# Mutating a minibinder against a bacterial DUF3841 domain-containing protein

Target sequence: MDHTDHKVRLYSAQSELVVKILERDGVCFSKKEYVIKKYEESAPIFIAAYDWFVTAAEKYLPKPKGAEYPYWAFLDKHSVDQPADSKSLELWIPLDEVLFFDMYDWNKVLCLQYIGETKADEEQFHQMIRDYGIRKESDIILTNFYPHLKRQVQDSWIRLFRHHENIKQGNTESVGSVQAGLWQLKKEWML

Starting binder: MSKRERDRRQRVKAMREIQKNFVRYQMRKFREENGDDASDEELKEAAKKAKKKFKKIFKDFFEF

Structure prediction before any mutation:
């Protein structure tokens, strides 16, 4: 992991517009409306996960005024999936500006799925919802029929942040792929 | 298997699951608008349209 005690190297793919705003203003924030425009009619699926992340993440990384949604970055440049029209950014960022997690756990949140502490925990959860007659796990989040299960799934998502302190200290051994959330981008972070 | 390929497979797997969730969301909206009287053929066509809408967005999807 390429870092000092205070800063870390991260990689991101961002639109040309984001780069222009960084050059013009020195700072850029991700807005909820950008996510809505990006995902169009599918936006509600992503908003369910993003709104949860914003609330939960603030306990670990204070959200600055002006920030709505996070930007994403990755420790390994090969973990960045770059759209054809995007710009590749190499960033050198203060560690206190970064919230770390496992991309594979974030994928579970985006899929509206329970994060188990173990594989066995996840299997037990899946058996339980089958016993309830629930055919698709995402219905727990996307409807209001299962409020106790919805709380249980959302409570499990806190496990997303279980790796944050270890990653900050350079220990990534138990992490599938290090992803980072950032409340802002700054021109001074760009290499 | 390389880290890049493992990450890519995980993203594809997640995207497919997100697509399934989107289709279910759209099908609930379709039933709300059309009632319980929709035929099996109408339900199949609505699901096909929802998948198409998601695929149109898919090529710009990453960094989620």
């Amino acid at each position: 992991m390429d870092h000092t005690d205070h800063k870390v190297r991260l990689y991101s793919a961002q639109s040309e517009l984001v780069v222009k705003i960084l050059e013009r203003d020195g700072v850029c924030f991700s807005k909820k409306e950008y996510v809505i425009k990006k995902y169009e009619e599918s936006a509600p699926i992503f908003i369910a996960a993003y709104d949860w992340f914003v609330t939960a993440a603030e306990k670990y990384l204070p959200k600055p005024k002006g920030a709505e949604y996070p930007y994403w970055a990755f420790l390994d440049k090969h973990s960045v999936d770059q759209p054809a029209d995007s710009k590749s950014l190499e960033l050198w960022i203060p560690l206190d500006e970064v919230l770390f997690f496992d991309m594979y756990d974030w994928n579970k949140v985006l899929c509206l799925q329970y994060i188990g502490e173990t594989k066995a925990d996840e299997e037990q959860f899946h058996q339980m919802i089958r016993d309830y007659g629930i055919r698709k796990e995402s219905d727990i989040i996307l409807t209001n029929f299962y409020p106790h299960l919805k709380r249980q799934v959302q409570d499990s998502w806190i496990r997303l942040f279980r790796h944050h302190e270890n990653i900050k200290q350079g220990n990534t051994e138990s992490v599938g792929s290090v992803q980072a959330g950032l409340w802002q981008l700054k021109k001074e972070w760009m290499l | 298997m390389s880290k890049r390929e493992r990450d890519r497979r995980q993203r594809v797997k997640a995207m497919r699951e997100i697509q399934k969730n989107f289709v279910r969301y759209q099908m609930r909206k379709f039933r709300e608008e059309n009632g319980d009287d929709a035929s099996d053929e109408e339900l199949k066509e609505a699901a096909k349209k929802a998948k198409k809408k998601f695929k149109k967005i898919f090529k710009d999807f990453f960094e989620f």

All structures and binding changes here are computed predictions, and none has been confirmed by measurement.

## Variant 1

Q: Do the binder mutations Asp7Phe and Asp60Trp damage the interface relative to the reference, the best design so far?

A: Yes, predicted binding suffers. Asp7, in the binder's first helix, hydrogen-bonds to the target's Ser79, Tyr104 and Ser177. Phenylalanine fits nearby but cannot make these bonds, a plausible cost. Trp60, in the second helix, gains contact with the target's Lys38. The starting design remains the reference.

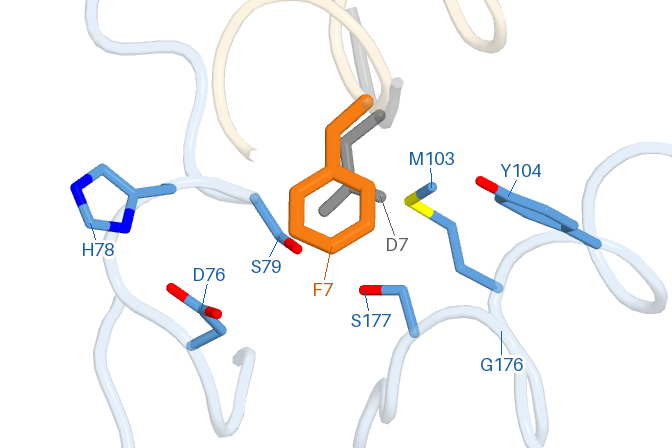
Asp7Phe, with the old side chain gray, the new one orange, and target residues including Ser79, Tyr104 and Ser177 blue. Only one of the repeated predictions is pictured each time, with dashes for its possible hydrogen bonds; the discussion ignores those that don't recur across predictions.

## Variant 2

Q: Does pairing Arg11Glu with Phe62Lys help, hurt or make no difference?

A: It hurts predicted binding. Arg11, in the first helix, hydrogen-bonds to the target's Ser79 backbone and lies against Asp81 and Met103. Glutamate loses these contacts and probably suits this acidic neighborhood poorly. Lys62 trades contact with the target's Asp81 for a bond to the Ser79 backbone. Neither mutation is kept.

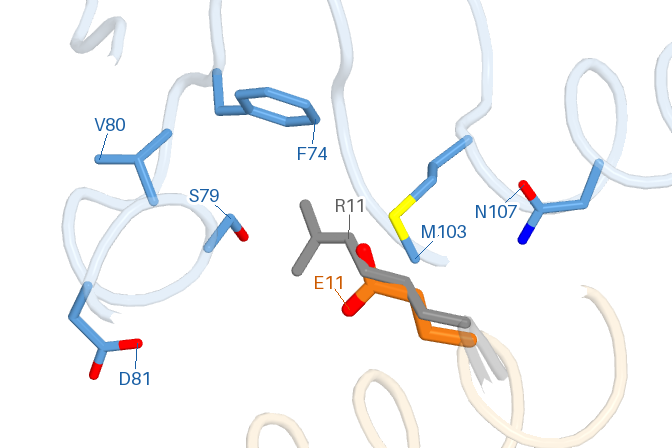
Arg11Glu beside the target's Ser79, Asp81 and Met103.

## Variant 3

Q: What is the expected outcome of Ala14Glu with Asn21Leu?

A: Probably greatly diminished binding, with no reliable model of the complex. In the reference's first helix, Ala14 rests against the target's Asn107, while Asn21 hydrogen-bonds to Ser138 and the Cys111 backbone. Glutamate may crowd the first site, and leucine cannot supply the second site's bonds.

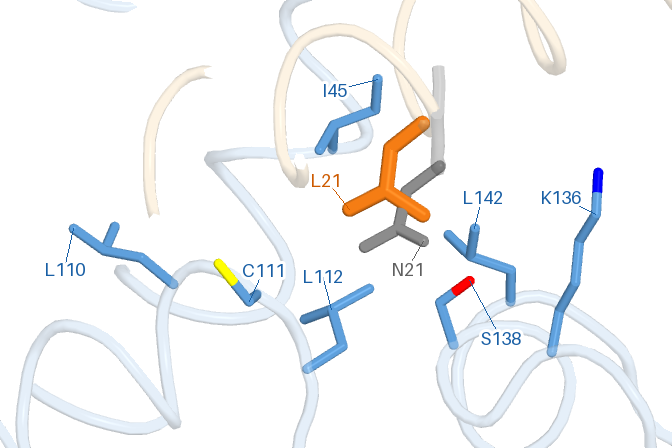
Asn21Leu near the target's Cys111 and Ser138.

## Variant 4

Q: Does Arg4Tyr with Phe64Leu enhance affinity over the reference?

A: No, predicted affinity is comparable. Tyr4 touches the target's His78 just as arginine does. At the binder's tail, Leu64 keeps contact with the target's Leu110 but loses Phe46 and a backbone bond to Gln179. Neither original side chain seems essential, and the reference stands.

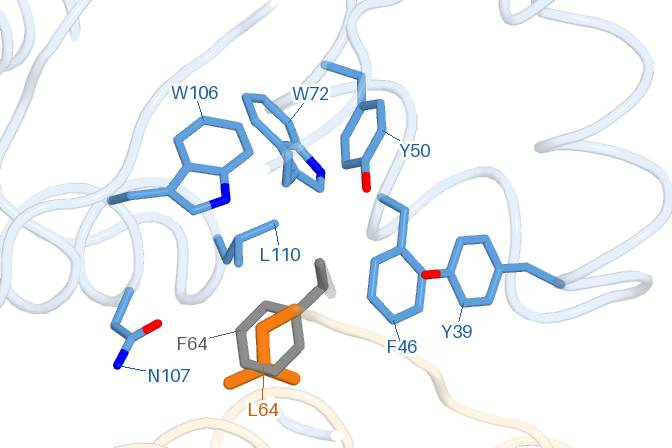
Phe64Leu with the target's Phe46 and Leu110.

## Variant 5

Q: Should I expect Phe22Asn and Gln26Asn to leave binding intact or change it?

A: They are predicted to leave it about intact. Phe22, in the first helix, lies across the target's Glu41, Ser42 and Ile45. Asparagine covers less but hydrogen-bonds to Ser42, while Asn26 bonds to the Glu41 backbone, which glutamine only grazes. These bonds may offset the lost packing. The reference is unchanged.

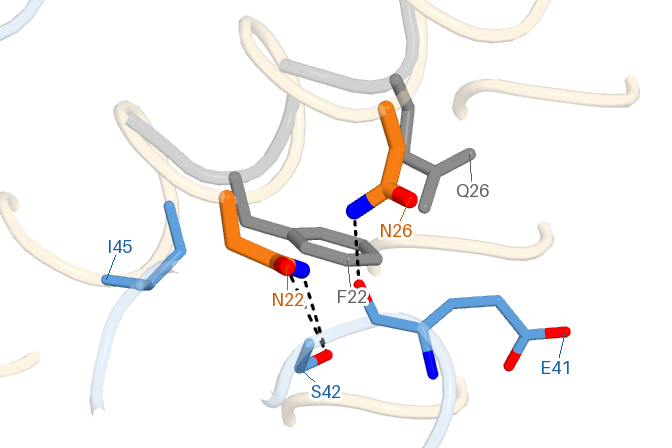
Phe22Asn and Gln26Asn facing the target's Glu41, Ser42 and Ile45.

## Variant 6

Q: What happens to binding if I introduce Asp7Tyr and Arg11Leu?

A: Predicted binding falls sharply, and the binder finds no dependable placement. Both original side chains, a helical turn apart, hydrogen-bond to the target's Ser79. A bulky ring and a nonpolar leucine probably dismantle that network.

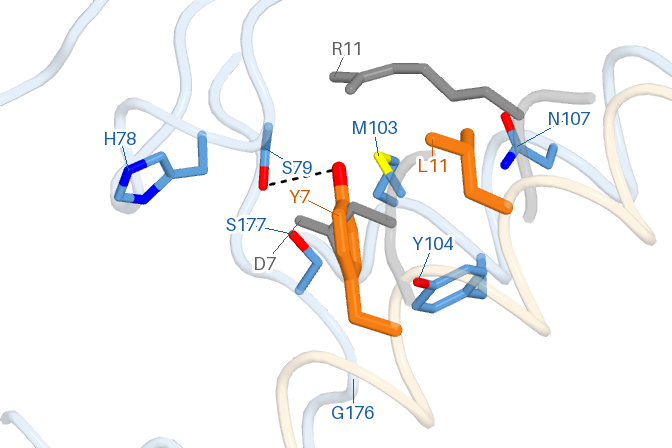
Asp7Tyr and Arg11Leu around the target's Ser79, Met103 and Tyr104.

## Variant 7

Q: Do Glu17Pro and Gln26Leu damage the interface?

A: Yes, predicted binding suffers badly, and the bound arrangement is uncertain. In the reference, Glu17 touches the target's Cys111 and forms a salt bridge with Lys136, while Gln26 contributes little contact. Proline lacks the backbone hydrogen a helix needs, so distortion of the first helix is a likely cause.

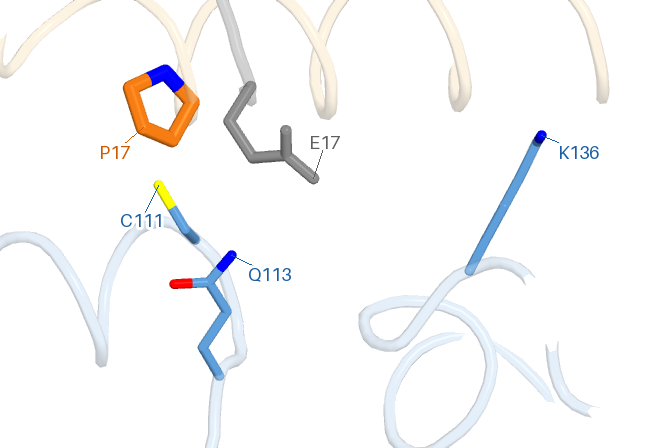
Glu17Pro near the target's Cys111 and Lys136.

## Variant 8

Q: How would you rate Lys3Leu with Asp7Leu: helpful, harmful or neutral?

A: Very harmful, by prediction. Lys3, at the first helix's start, hydrogen-bonds to the target's Ser177 and Gly176 backbone, whereas leucine merely brushes Asp76. Leu7 still touches the target's Ser79 and Tyr104 but bonds to neither. Nonpolar contact seems a poor substitute here.

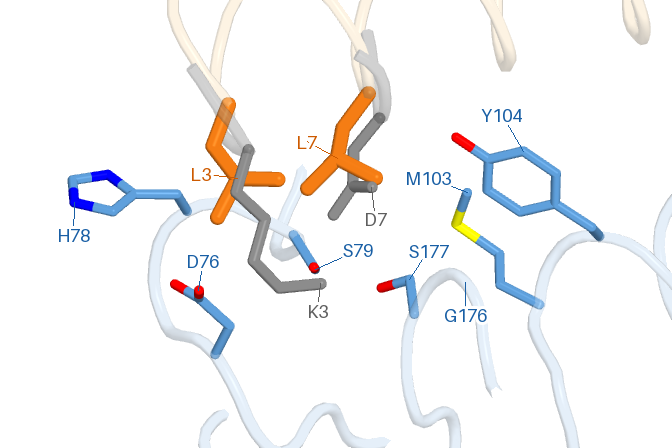
Lys3Leu and Asp7Leu beside the target's Asp76, Ser79, Tyr104 and Ser177.

## Variant 9

Q: What outcome is expected from Arg24Asn with Phe64Gly?

A: Probably improved binding. Asn24, in the first helix, keeps contact with the target's Lys136 and replaces a salt bridge to Asp139 with a hydrogen bond. Gly64 gives up the tail's hold on the target's Phe46 and Leu110. The contacts do not explain the gain, and neither mutation can be credited alone. This variant becomes the reference.

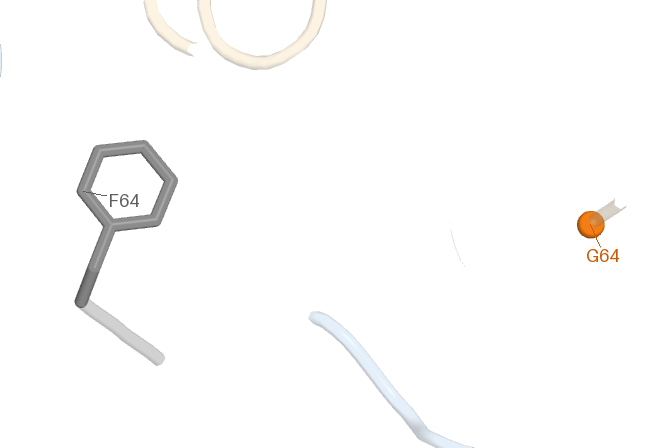
Phe64Gly, with the old binder laid onto the new pose and no target residue close enough to draw.

## Variant 10

Q: Does Ile18Trp with Tyr25Asp show enhanced affinity over the reference?

A: No, predicted affinity is far lower, with no trustworthy complex. In the reference's first helix, Ile18 nestles against the target's Phe46, Leu110 and Cys111, and Tyr25 covers Pro44, Ile45 and Leu142. Tryptophan may overfill the first hydrophobic patch, while aspartate offers the second little nonpolar surface.

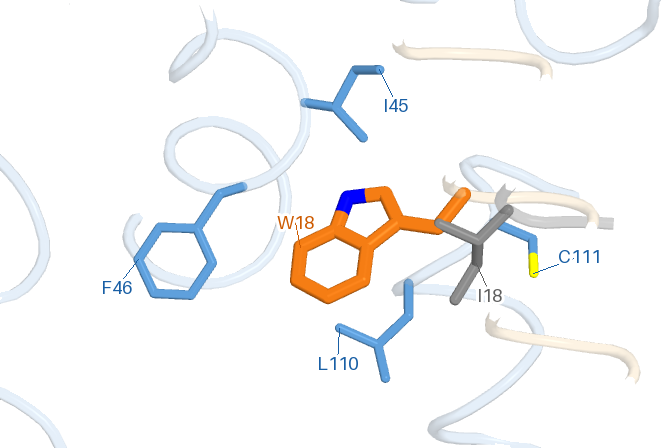
Ile18Trp among the target's Phe46, Leu110 and Cys111.

## Variant 11

Q: Will Arg4Glu and Asp7Phe leave binding intact?

A: No, they are predicted to weaken it greatly, leaving the binder's placement unresolved. Phenylalanine again removes Asp7's hydrogen-bonding group. Glutamate replaces the arginine touching the target's His78, and its negative charge near the target's Asp76 may add to the harm.

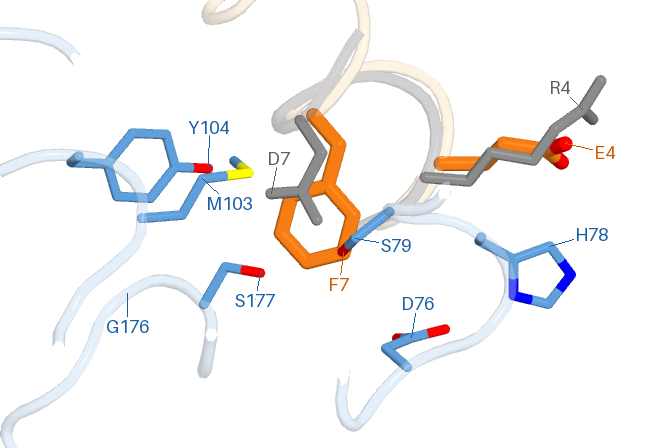
Arg4Glu and Asp7Phe near the target's Asp76, His78 and Ser79.

## Variant 12

Q: Suppose I introduce Phe22Trp and Phe54His. What happens to binding?

A: Predicted binding decreases. Trp22 keeps contact with the target's Ser42 but loses Glu41 and Ile45. In the second helix, Phe54 also touches Ser42, whereas histidine makes no lasting contact. A larger ring and a more polar neighbor may unsettle how the two helices meet the target.

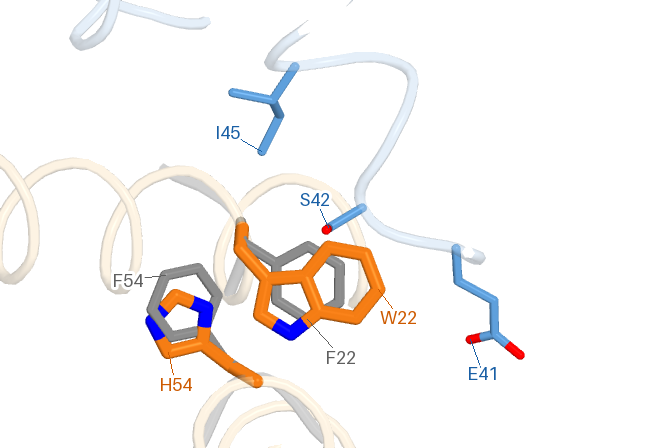
Phe22Trp and Phe54His by the target's Glu41, Ser42 and Ile45.

## Variant 13

Q: Would Phe22Pro and Phe58Leu damage the interface?

A: Yes, predicted binding suffers severely, and no convincing complex emerges. Since position 22 tolerates asparagine in variant 5, proline's disruption of the helix is a likelier cause than the missing ring. Leu58 also removes a second-helix ring that rests on the target's Tyr39 and Phe46.

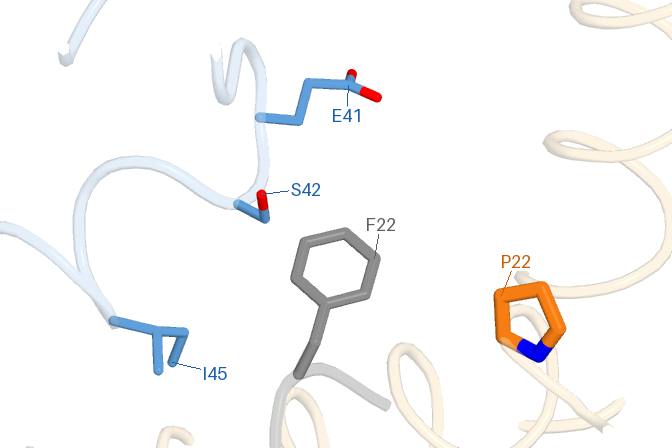
Phe22Pro, laid onto the earlier design's pose, beside the target's Glu41, Ser42 and Ile45.

## Variant 14

Q: Is Glu17Val with Asn24Trp helpful, harmful or neutral?

A: Neutral, by prediction. Val17 touches the target's Cys111 as glutamate does. Trp24 preserves the Lys136 contact and Asp139 hydrogen bond on the target and also reaches Arg135. Both positions appear permissive, and the reference stays.

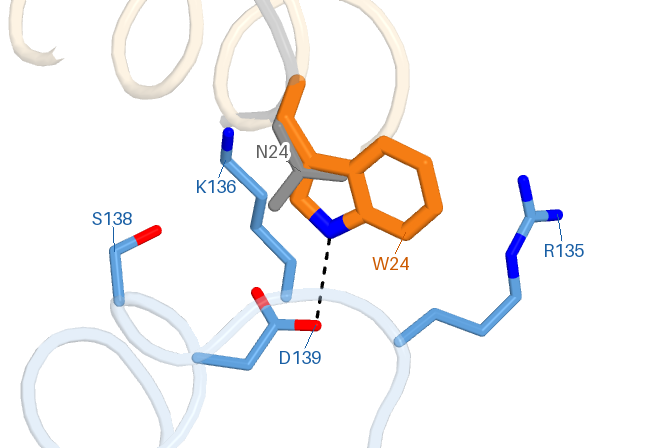
Asn24Trp with the target's Arg135, Lys136 and Asp139.

## Variant 15

Q: What should we expect from Ala14Ser with Phe22Arg?

A: Probably much weaker binding. Ser14 retains alanine's contact with the target's Asn107. Arg22 hydrogen-bonds to the target's Ser42 and still touches Ile45, but the binder's Ile57 loses Glu40, and its Phe58 loses Tyr39 and Phe46. The long, charged side chain may displace the second helix.

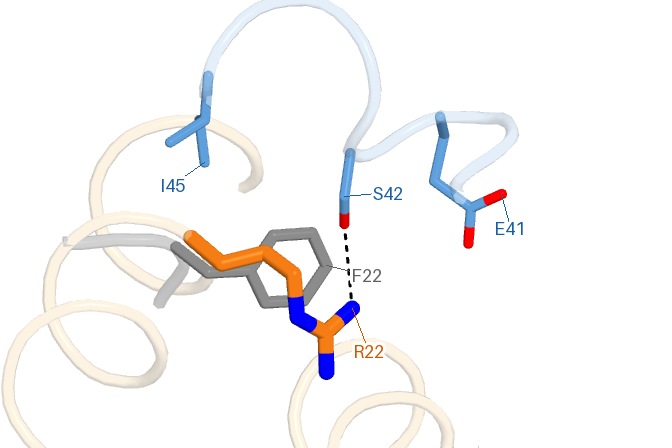
Phe22Arg against the target's Glu41, Ser42 and Ile45.

## Variant 16

Q: Does Glu17Gln with Phe54Gln enhance affinity over the reference?

A: No, predicted affinity is diminished. Gln17 preserves contact with the target's Cys111, but Gln54 lets go of Ser42. The binder's Ile57 and Phe58 also lose the target's Glu40 and Tyr39, respectively. As in variant 12, a polar residue at 54 may loosen the second helix.

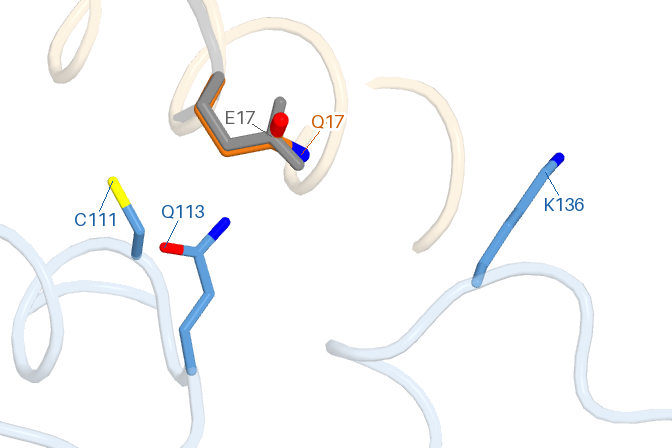
Glu17Gln beside the target's Cys111 and Lys136.

## Variant 17

Q: Should I expect Glu17Gln and Tyr25Arg to leave binding intact or change it?

A: They are predicted to change it for the better. Gln17 again touches the target's Cys111. Arg25 keeps tyrosine's contacts with the target's Pro44 and Ile45 but loses Leu142. Its long stem can cover nonpolar surface and its charge may suit the nearby Glu41, though the contacts do not establish why this pair helps. Both mutations are kept.

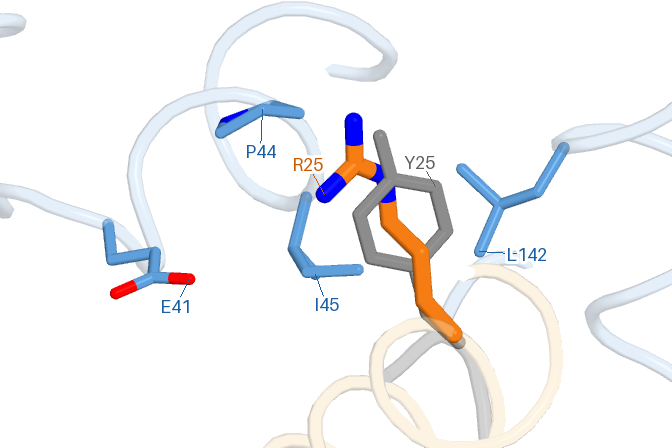
Tyr25Arg near the target's Glu41, Pro44, Ile45 and Leu142.

## What the predictions favor

Variant 17 is the best design overall, carrying Glu17Gln, Arg24Asn, Tyr25Arg and Phe64Gly.

Final binder: MSKRERDRRQRVKAMRQIQKNFVNRQMRKFREENGDDASDEELKEAAKKAKKKFKKIFKDFFEG

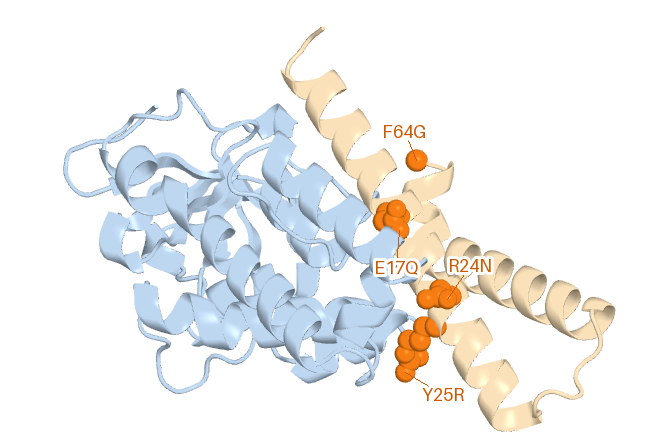
The final complex, with the target pale blue, the binder pale orange and the mutated side chains as orange spheres.

Because mutations come in pairs, single-position lessons are inferences. The predictions favor a first helix that begins with polar side chains: Asp7 bonding to the target's Ser79, Tyr104 and Ser177, flanked by Lys3 and Arg11. Further along, they favor small Ala14, medium-sized hydrophobic Ile18 against the target's Phe46 and Leu110, and Asn21 bonding to its Cys111 backbone and Ser138.

Binder position 25 suits a side chain long enough to cover the target's Pro44 and Ile45, and position 24 a hydrogen-bond donor for its Asp139. In the second helix, Phe54 and Phe58 appear worth keeping against the target's Ser42, Tyr39 and Phe46. Binder positions 17 and 64 allow more freedom.

The predictions disfavor prolines within the first helix, hydrophobic replacements for Asp7, tryptophan or arginine at 22, and polar residues at 54.